# Fitting an antibody to an anti-sigma factor antagonist

This site on an anti-sigma factor antagonist from Pseudomonadota poses a mixed chemical problem. Hydrophobic side chains lie among charged ones, beside a glycine turn that offers little but backbone, so a binder must cover the greasy surface without stranding polar groups. Every structure and binding effect described here is computed, not measured.

Target: MNALSIGQTRAGNVCIVTLTGRIDSTSASDVMAELTRLISSGEKSILVDLGAVLYLTSAAFRALLVATNEAERRAAKLALCNLAGHVRELFEMGGLLDVFAIHNSRDEALKQLAGPHA

Starting antibody Fv: VH: EVQLLESGGGLVQPGGSLRLSCAASGFTFSSYSMSWVRQAPGKGLEWVSSIYKDGGRTYYADSVKGRFTISRDNSKNTLYLQMNSLRAEDTAVYYCARNARRRRSYSGALDVWGQGTTVTVSS VL: QAVLTQPASLSASPGASASLTCTLRSGIDVDLKFIYWYQQKPGSPPQYLLRYLTDSHKQQGSGVPSRFSGSKDASANAGILLISGLQSEDEADYYCMIYQNFRNVFGGGTKLTVL

Computed backbone of the complex, before any changes:
């Protein structure tokens, strides 16, 4: 069982949050708190990299949805990338693929997020 | 004038087969996923089947899986439902419905409906 | 247990508001579902009214008056269709729908009577 690890790096004006492992109900609150903190601190471009995520629960989807809505409210961009086939299927099954800005790769996401913000 | 027109309903005996058609006009048919929804006399709506815009994915309600086959011919702007091994409980009005276009998913509103075609399964 | 539960009937007066509920089965979180609403008048096919996920992710159907709106009651695990300023033509059957495991799932419907 792989516990969730949350990493943070930066590429230019984009804050990259890397999630690794399983996002269960306990760790989903940590994800929500970190993303909300970044948005509240004034980050205008946030990329969540899901490439090392093994599984997401309903609590994980709620955390991502809350963060996306907060980013929209604050005129910040929040995007996801690197949804593996099984993780992408979870988004499809829930009907949520079109709710999020999703990119196939980190590089593609960084190009889109490098817009004229701050 | 987006329109969907169902045909092929009728009276059929239990165990029989029937093929429904739905002619689409007024929109780019190949850009939309499509669904069949039925309504038994005096009852509510029951989703039957959906097909992805390119025909590559199909989904069925458990009540019809293995007996019904959804298909489409994008060159003819037509949706089909092949119904085999029909049962009395399949008696209903069958509606053709268009799924609203979504960039990445099938999960859209059923935003255009036909007038329906009646299927009666009776001895 | 039914996936979606709607009351069979509801009555309200012209000019008043009606609140139609669509309760999701335990294990399906209403906060994570688009709730789709349809209106069906006798002898006619259903018509799409609106969908609601959140205030930031919602859509009114084409030509649907703004007096129709969607919301949710998370404590009841329910979607809500609110119809304000009820008119006699609002008398109809109303169905909710969700998308679950690649399937469309309808509620049983509520007959709204406008007295």
């Amino acid at each position: 069982m792989n516990a969730l690890s949350i990493g943070q790096t930066r590429a230019g004006n984009v804050c990259i949050v890397t999630l690794t492992g399983r996002i269960d109900s306990t760790s989903a609150s940590d994800v929500m708190a970190e993303l909300t903190r970044l948005i509240s601190s004034g980050e205008k471009s946030i990329l969540v990299d899901l490439g090392a995520v093994l599984y997401l629960t309903s609590a994980a989807f709620r955390a991502l949805l809350v963060a996306t809505n907060e980013a929209e409210r604050r005129a910040a961009k929040l995007a996801l990338c690197n949804l593996a086939g099984h993780v992408r299927e979870l988004f499809e099954m829930g009907g949520l693929l079109d709710v999020f800005a999703i990119h196939n790769s980190r590089d593609e996401a960084l190009k889109q997020l490098a817009g004229p913000h701050a | 004038e987006v329109q969907l027109l169902e045909s092929g309903g009728g009276l059929v005996q239990p165990g029989g087969s029937l093929r429904l058609s739905c002619a689409a006009s007024g929109f780019t048919f190949s850009s939309y996923s499509m669904s069949w929804v039925r309504q038994a006399p005096g009852k509510g709506l029951e989703w039957v089947s959906s097909i992805y815009k390119d025909g590559g994915r199909t989904y069925y309600a458990d009540s019809v899986k293995g007996r019904f086959t959804i298909s489409r011919d994008n060159s003819k702007n037509t949706l089909y439902l092949q119904m085999n091994s029909l049962r009395a409980e399949d008696t209903a009005v069958y509606y053709c419905a268009r799924n609203a276009r979504r960039r990445r998913s099938y999960s859209g509103a059923l935003d255009v409906w036909g007038q329906g075609t009646t299927v009666t399964v009776s001895s | 247990q039914a996936v979606l539960t709607q009351p069979a009937s509801l009555s309200a007066s012209p000019g008043a508001s009606a609140s139609l509920t669509c309760t999701l089965r335990s294990g399906i979180d209403v906060d994570l579902k688009f709730i789709y609403w349809y209106q069906q008048k006798p002898g006619s096919p259903p018509q799409y009214l609106l969908r609601y996920l959140t205030d930031s992710h919602k859509q009114q159907g084409s030509g649907v008056p703004s007096r129709f709106s969607g919301s949710k009651d998370a404590s009841a695990n329910a979607g809500i269709l609110l119809i304000s300023g009820l008119q006699s033509e609002d008398e109809a059957d109303y169905y909710c729908m969700i998308y679950q495991n690649f399937r469309n799932v309808f509620g049983g419907g509520t007959k709204l009577t406008v007295l």

Numbering is sequential along each chain. Antibody residues are always marked heavy or light, and unmarked residues belong to the target. Each variant is made from the current lead, initially the starting Fv.

## Heavy S to N at position 33

Heavy S33, in CDR-H1, makes no lasting target contact. With this substitution, binding would probably be untouched. Asparagine finds no partner either, and serine stays.

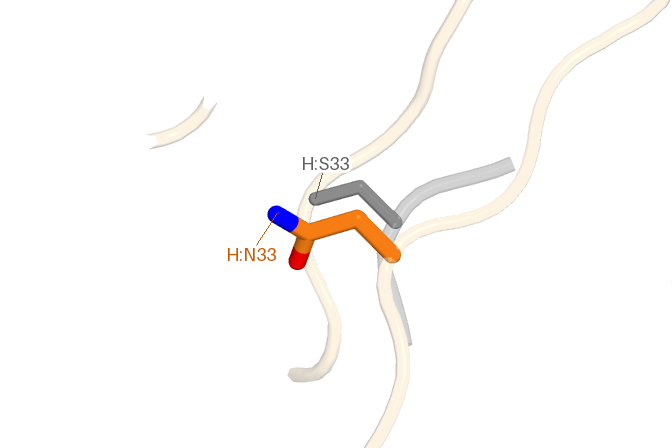
Heavy S to N at position 33, old side chain gray and new orange; target residues, blue elsewhere, are too distant to draw. Throughout, dashed lines are the polar contacts of just the one model drawn; only those that persist from model to model count as bonds in the text.

## Light K to S at position 33

Light K33, in CDR-L1, only grazes G94. Predicted affinity falls sharply. Serine loses that touch and the antibody docks differently. So small a contact hardly explains the loss; perhaps lysine supports the loop's shape.

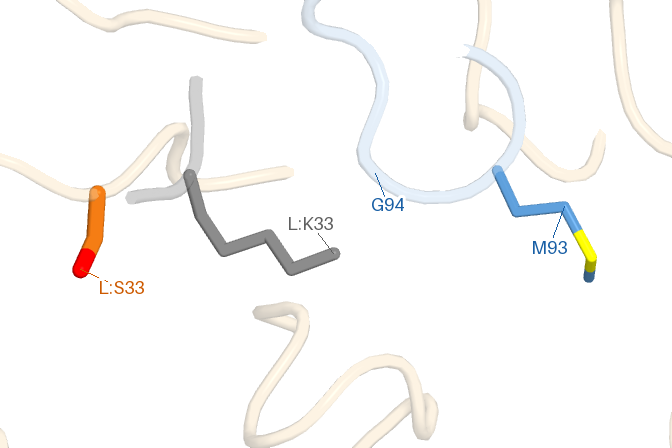
Light K to S at position 33, with target M93 and G94.

## Light K to W at position 33, F to Y at 34, H to K at 57 and Q to F at 100

Light K33 and light Q100 brush G94 and M93 respectively, while light F34 and light H57 rest against V99. With these four substitutions, engagement will likely be severely impaired. In a different pose, light Y34 keeps V99, light K57 only skims it, light W33 grazes F61 and light F100 has no partner. No single substitution can be blamed.

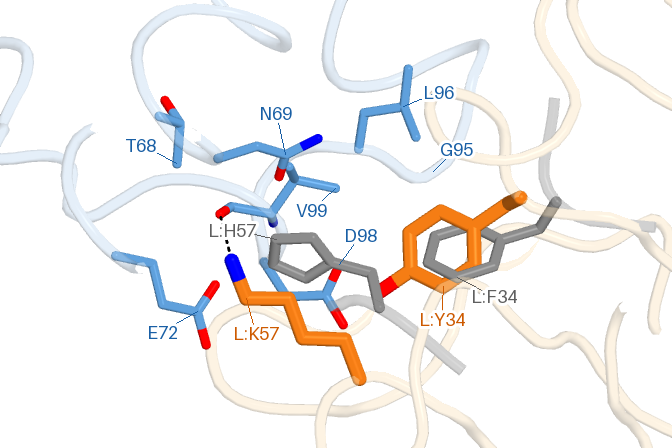
Light F to Y at position 34 and H to K at 57, with target residues including E72, D98 and V99.

## Heavy R to L at position 102; light Y to L at 99

Heavy R102, in CDR-H3, forms a salt bridge with D98, and light Y99, in CDR-L3, covers G95. With both leucines, binding would probably be unchanged, so the current lead stands. Heavy L102 merely brushes D98 and light L99 meets G94. New packing, including heavy Y52 and heavy Y59 against M93, may offset the lost salt bridge and a lost backbone hydrogen bond to M93.

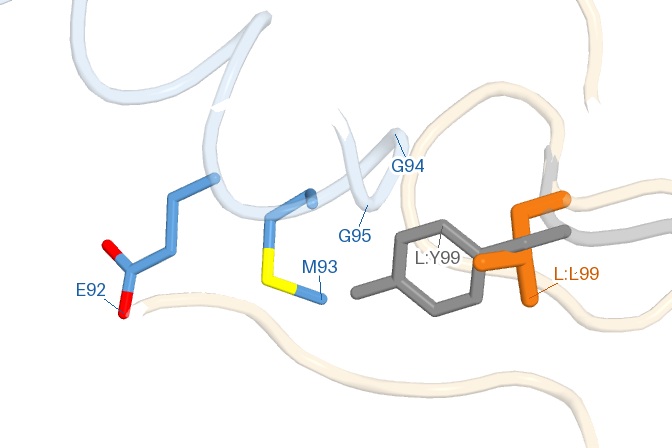
Light Y to L at position 99, with target E92 through G95.

## Heavy R to H at position 57; light H to F at 57, N to V at 101 and F to I at 102

Heavy R57 pairs with E92, light H57 touches V99, light N101 bonds backbone to backbone with M93, and light F102 covers E92 and M93. Predicted affinity drops steeply. No reliable pose emerges, possibly because several holds on one helix are disturbed together.

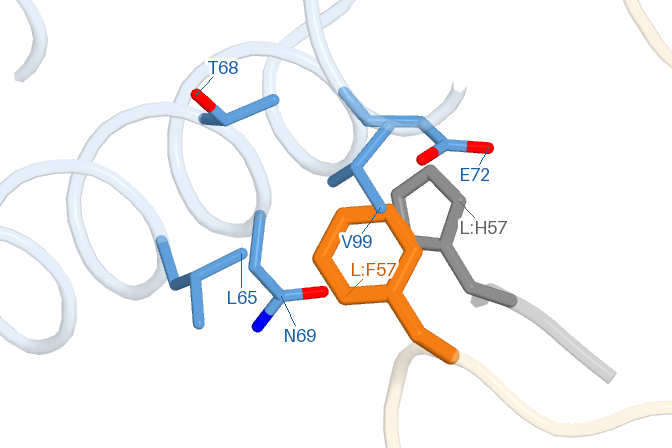
Light H to F at position 57, with target residues including L65, E72 and V99.

## Heavy R to I at position 104; light K to N at 33

Heavy R104, though near the like-charged R88, lies against L97 and I102 and hydrogen-bonds to the I102 backbone. Light K33 grazes G94. Engagement will likely be impaired. Heavy I104 keeps L97 and a backbone bond to D98 but loses I102, and light N33 has no steady contact. Either loss could matter.

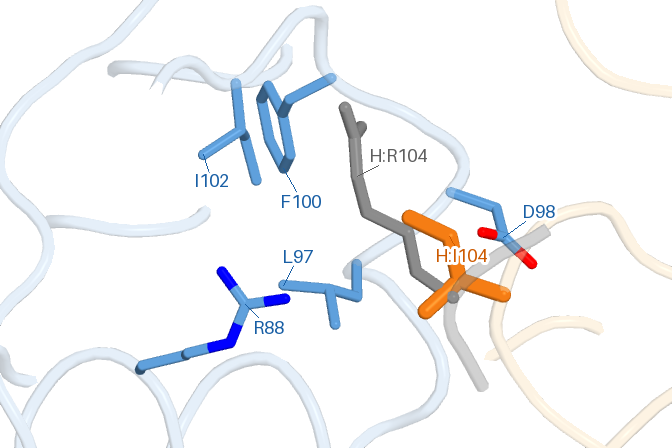
Heavy R to I at position 104, with target R88, L97, D98, F100 and I102.

## Heavy Y to R at position 52; light L to F at 53, Y to L at 99 and F to Y at 102

Heavy Y52, in CDR-H2, has no steady partner. Light L53, in CDR-L2, sits on L65, L96 and V99, light Y99 on G95, and light F102 on E92 and M93. With these substitutions, binding would probably be improved, and this variant becomes the current lead.

Heavy R52 takes over the E92 salt bridge, while heavy R57 switches to E89. Light Y102 adds packing and a hydrogen bond to E89, light F53 covers the same hydrophobic patch, and light L99 just reaches M93. Pairing both glutamates plausibly helps, though this variant isolates no substitution.

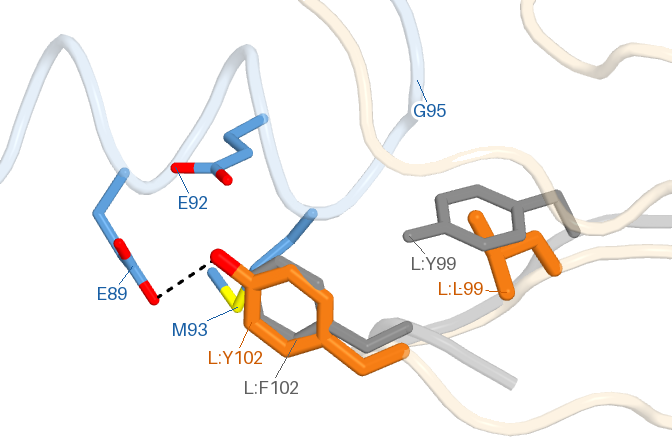
Light F to Y at position 102 and Y to L at 99, with target E89, E92, M93 and G95.

## Heavy R to N at position 52; light Y to K at 102

Heavy R52 pairs with E92, and light Y102 spans E89, E92 and M93. Computed affinity falls a long way, and the pose becomes uncertain. Lysine's charge apparently cannot make up for losing both the arginine and the ring.

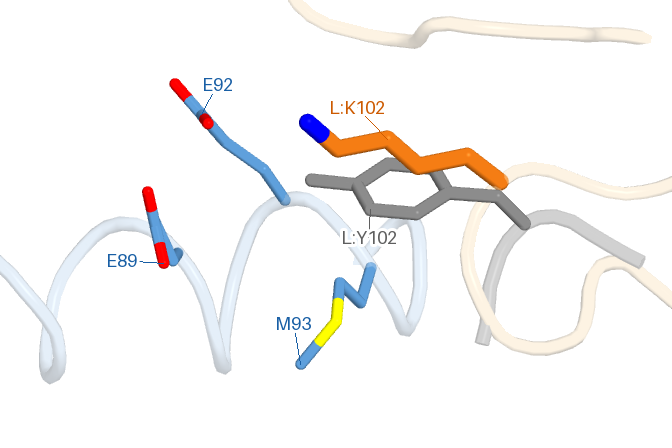
Light Y to K at position 102, with target E89, E92 and M93.

## Light F to L at position 53

Light F53 covers L65, L96 and V99. If leucine returns, engagement will likely be weakened. It keeps L96 and V99 but misses L65. This reversion isolates a benefit of phenylalanine, which probably fills the patch better.

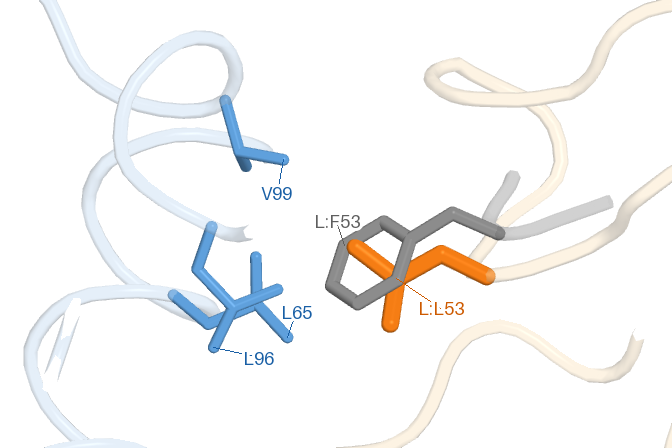
Light F to L at position 53, with target L65, L96 and V99.

## Light Y to I at position 102

Light Y102 hydrogen-bonds to E89 and lies across E89, E92 and M93. With isoleucine, binding would probably be compromised. Only the M93 contact survives, and heavy R57 loses its E89 salt bridge. A short, branched side chain seems unable to span this helix face.

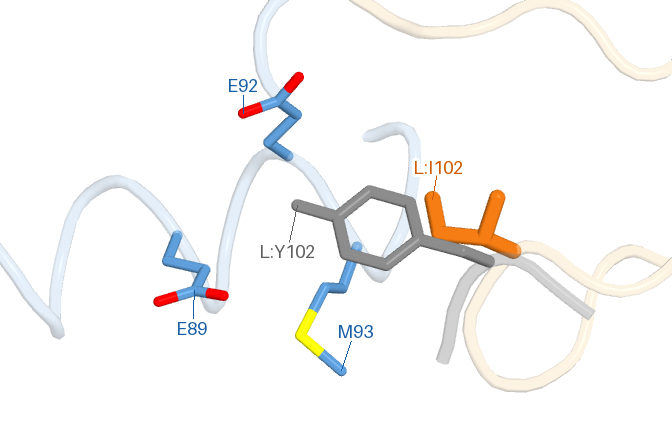
Light Y to I at position 102, with target E89, E92 and M93.

## Heavy L to M at position 110; light F to H at 34

Heavy L110, in CDR-H3, has no lasting target contact, and light F34 rests on V99. Predicted affinity rises, and both substitutions enter the current lead.

Light H34 settles on G95 and hydrogen-bonds to its backbone, which a phenyl ring cannot do. Heavy R102 also reaches G95, and heavy Y106 gains M93 and a backbone bond to E92, although a few contacts elsewhere lapse. A polar ring plausibly suits the exposed turn, but heavy M110, still without a target partner, may contribute indirectly.

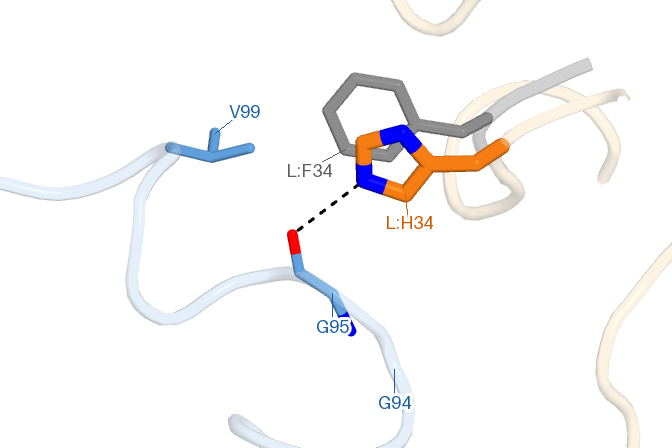
Light F to H at position 34, with target G94, G95 and V99.

## Heavy R to N at position 104

Heavy R104 lies along L97 and D98, with hydrogen bonds to D98 and the I102 backbone. With asparagine, engagement will likely be impaired. Only the L97 contact remains, suggesting that arginine's reach and hydrogen bonding outweigh any repulsion from R88.

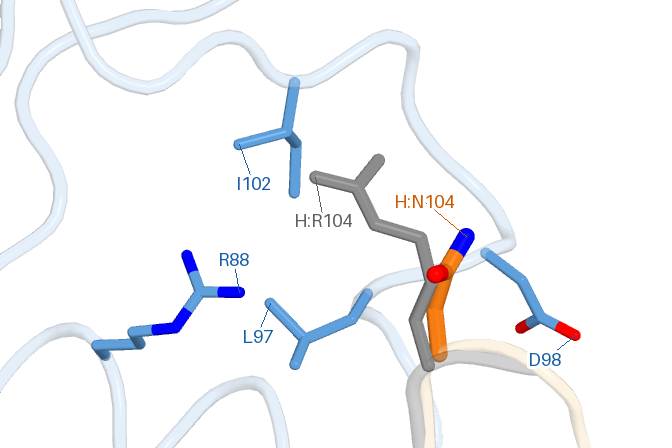
Heavy R to N at position 104, with target R88, L97, D98 and I102.

## Light H to K at position 57 and Q to N at 100

Light H57 leans on V99, while light Q100 now has no steady contact. With this pair, binding would probably be badly compromised. Light K57 still meets V99 and light N100 stays unengaged, so local contacts explain little. Heavy R104 loses L97 and its backbone bond to D98, hinting at an indirect effect.

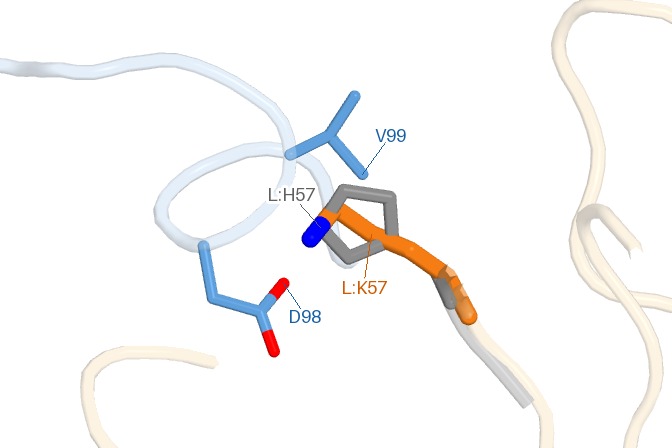
Light H to K at position 57, with target D98 and V99.

## Heavy S to N at position 33

Heavy S33 still lacks a target partner. Predicted affinity rises, and asparagine joins the current lead. It makes no steady contact, so the interface offers no explanation. The same substitution was neutral earlier, suggesting that its effect depends on the surrounding sequence.

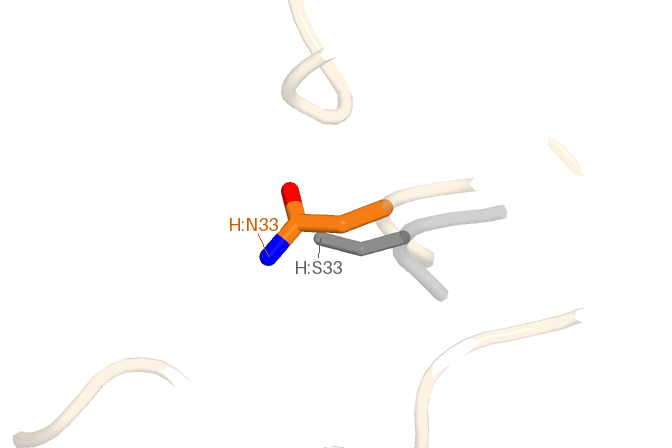
Heavy S to N at position 33, with no target residue near enough to draw.

## Heavy R to M at position 52; light D to G at 31, H to D at 57 and Y to R at 102

Heavy R52 pairs with E92 and light D31 with R62. Light H57 touches V99, and light Y102 covers E89 and M93. Engagement will likely be greatly impaired. The antibody docks differently, with light G31 at R88, light R102 at N69, D98 and V99, and the other two unengaged. Removing two salt bridges may cost the original orientation its anchors.

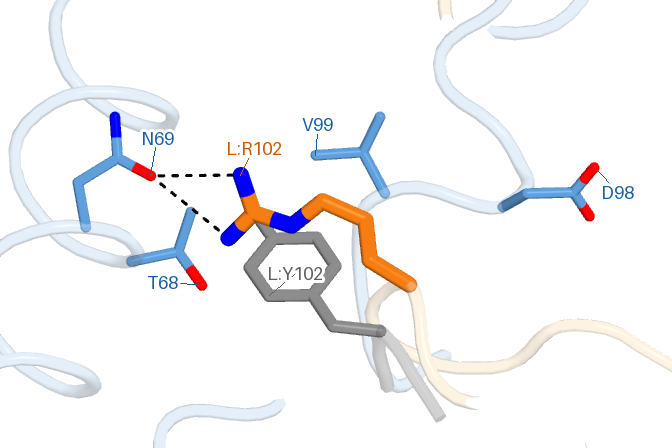
Light Y to R at position 102, with the old binder overlaid on the new pose beside target T68, N69, D98 and V99.

## Heavy S to Y at position 105; light D to Q at 29

Heavy S105 nestles against G95 and hydrogen-bonds to the L97 and D98 backbone, while light D29 forms a salt bridge with R62. Modelled affinity falls sharply. Heavy Y105 merely lies against D98, its neighbours lose backbone bonds, and light Q29 offers R62 only a hydrogen bond. Both crowding and lost charge could contribute.

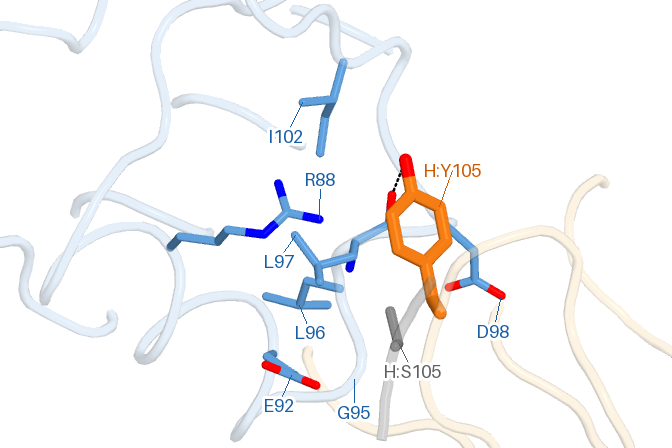
Heavy S to Y at position 105, with target residues including G95, L97 and D98.

## Light H to W at position 34, H to K at 57, Y to F at 102 and N to Y at 104

Light H34 bonds to G95, light H57 touches V99, light Y102 covers E89 and M93, and light N104 has no partner. Engagement will likely be reduced. In a shifted pose, light W34 keeps the G95 bond and adds D98 and V99, light K57 pairs with E72, light F102 adds E92 and a backbone bond to M93, and light Y104 stays free. Heavy-chain contacts with M93, G95 and L97 are lost, which may outweigh these gains.

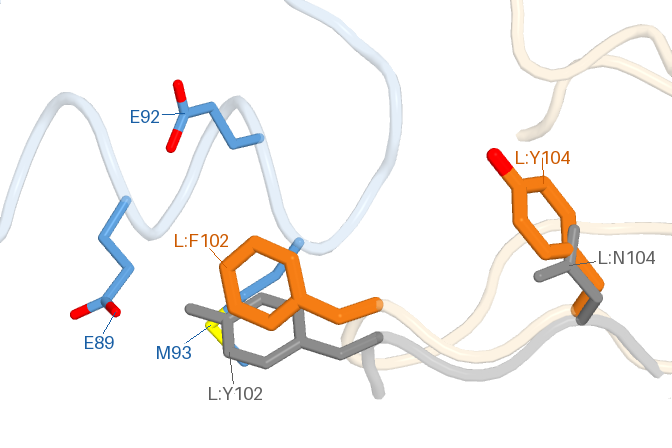
Light Y to F at position 102 and N to Y at 104, with the old binder overlaid on the new pose beside target E89, E92 and M93.

## The final design and what the target wants

The best design carries heavy N33, R52 and M110 with light H34, F53, L99 and Y102, and is predicted to bind far better than the start.

Final Fv: VH: EVQLLESGGGLVQPGGSLRLSCAASGFTFSSYNMSWVRQAPGKGLEWVSSIRKDGGRTYYADSVKGRFTISRDNSKNTLYLQMNSLRAEDTAVYYCARNARRRRSYSGAMDVWGQGTTVTVSS VL: QAVLTQPASLSASPGASASLTCTLRSGIDVDLKHIYWYQQKPGSPPQYLLRYFTDSHKQQGSGVPSRFSGSKDASANAGILLISGLQSEDEADYYCMILQNYRNVFGGGTKLTVL

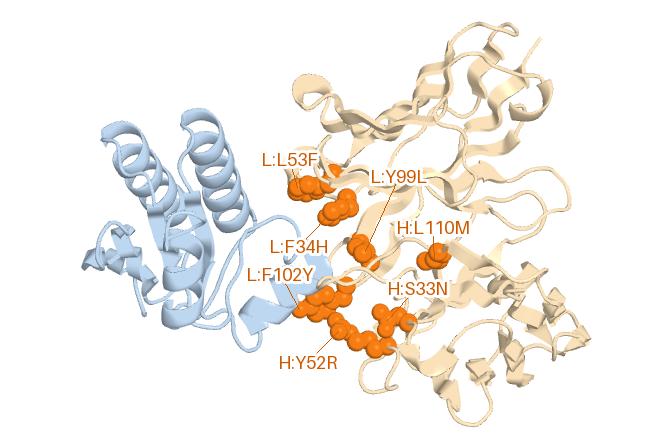
The final complex, target pale blue and binder pale orange, with substituted side chains as orange spheres.

The predictions favor complementary charges: arginines at heavy 52 and 57 for E92 and E89, and aspartates at light 29 and 31 for R62. Heavy R102 pairs with D98, though it appears replaceable in one combination. They also favor aromatic cover, from light F53 over L96 and V99 and from light Y102 over E89 and M93. Light L32 on F61, and heavy Y59 and heavy Y106 on M93, add packing that no substitution tests directly.

Along the loop from G95 to I102, the models prefer side chains that hydrogen-bond to backbone: histidine at light 34, a long arginine at heavy 104 and a small serine at heavy 105. They argue against trading the rings at light 53 and 102 for aliphatic groups, or shortening heavy R104. Every variant replacing light K33 or light H57 also fares worse, although the latter never changes alone. Extra contacts are no guarantee of better predicted binding when they come with a displaced pose.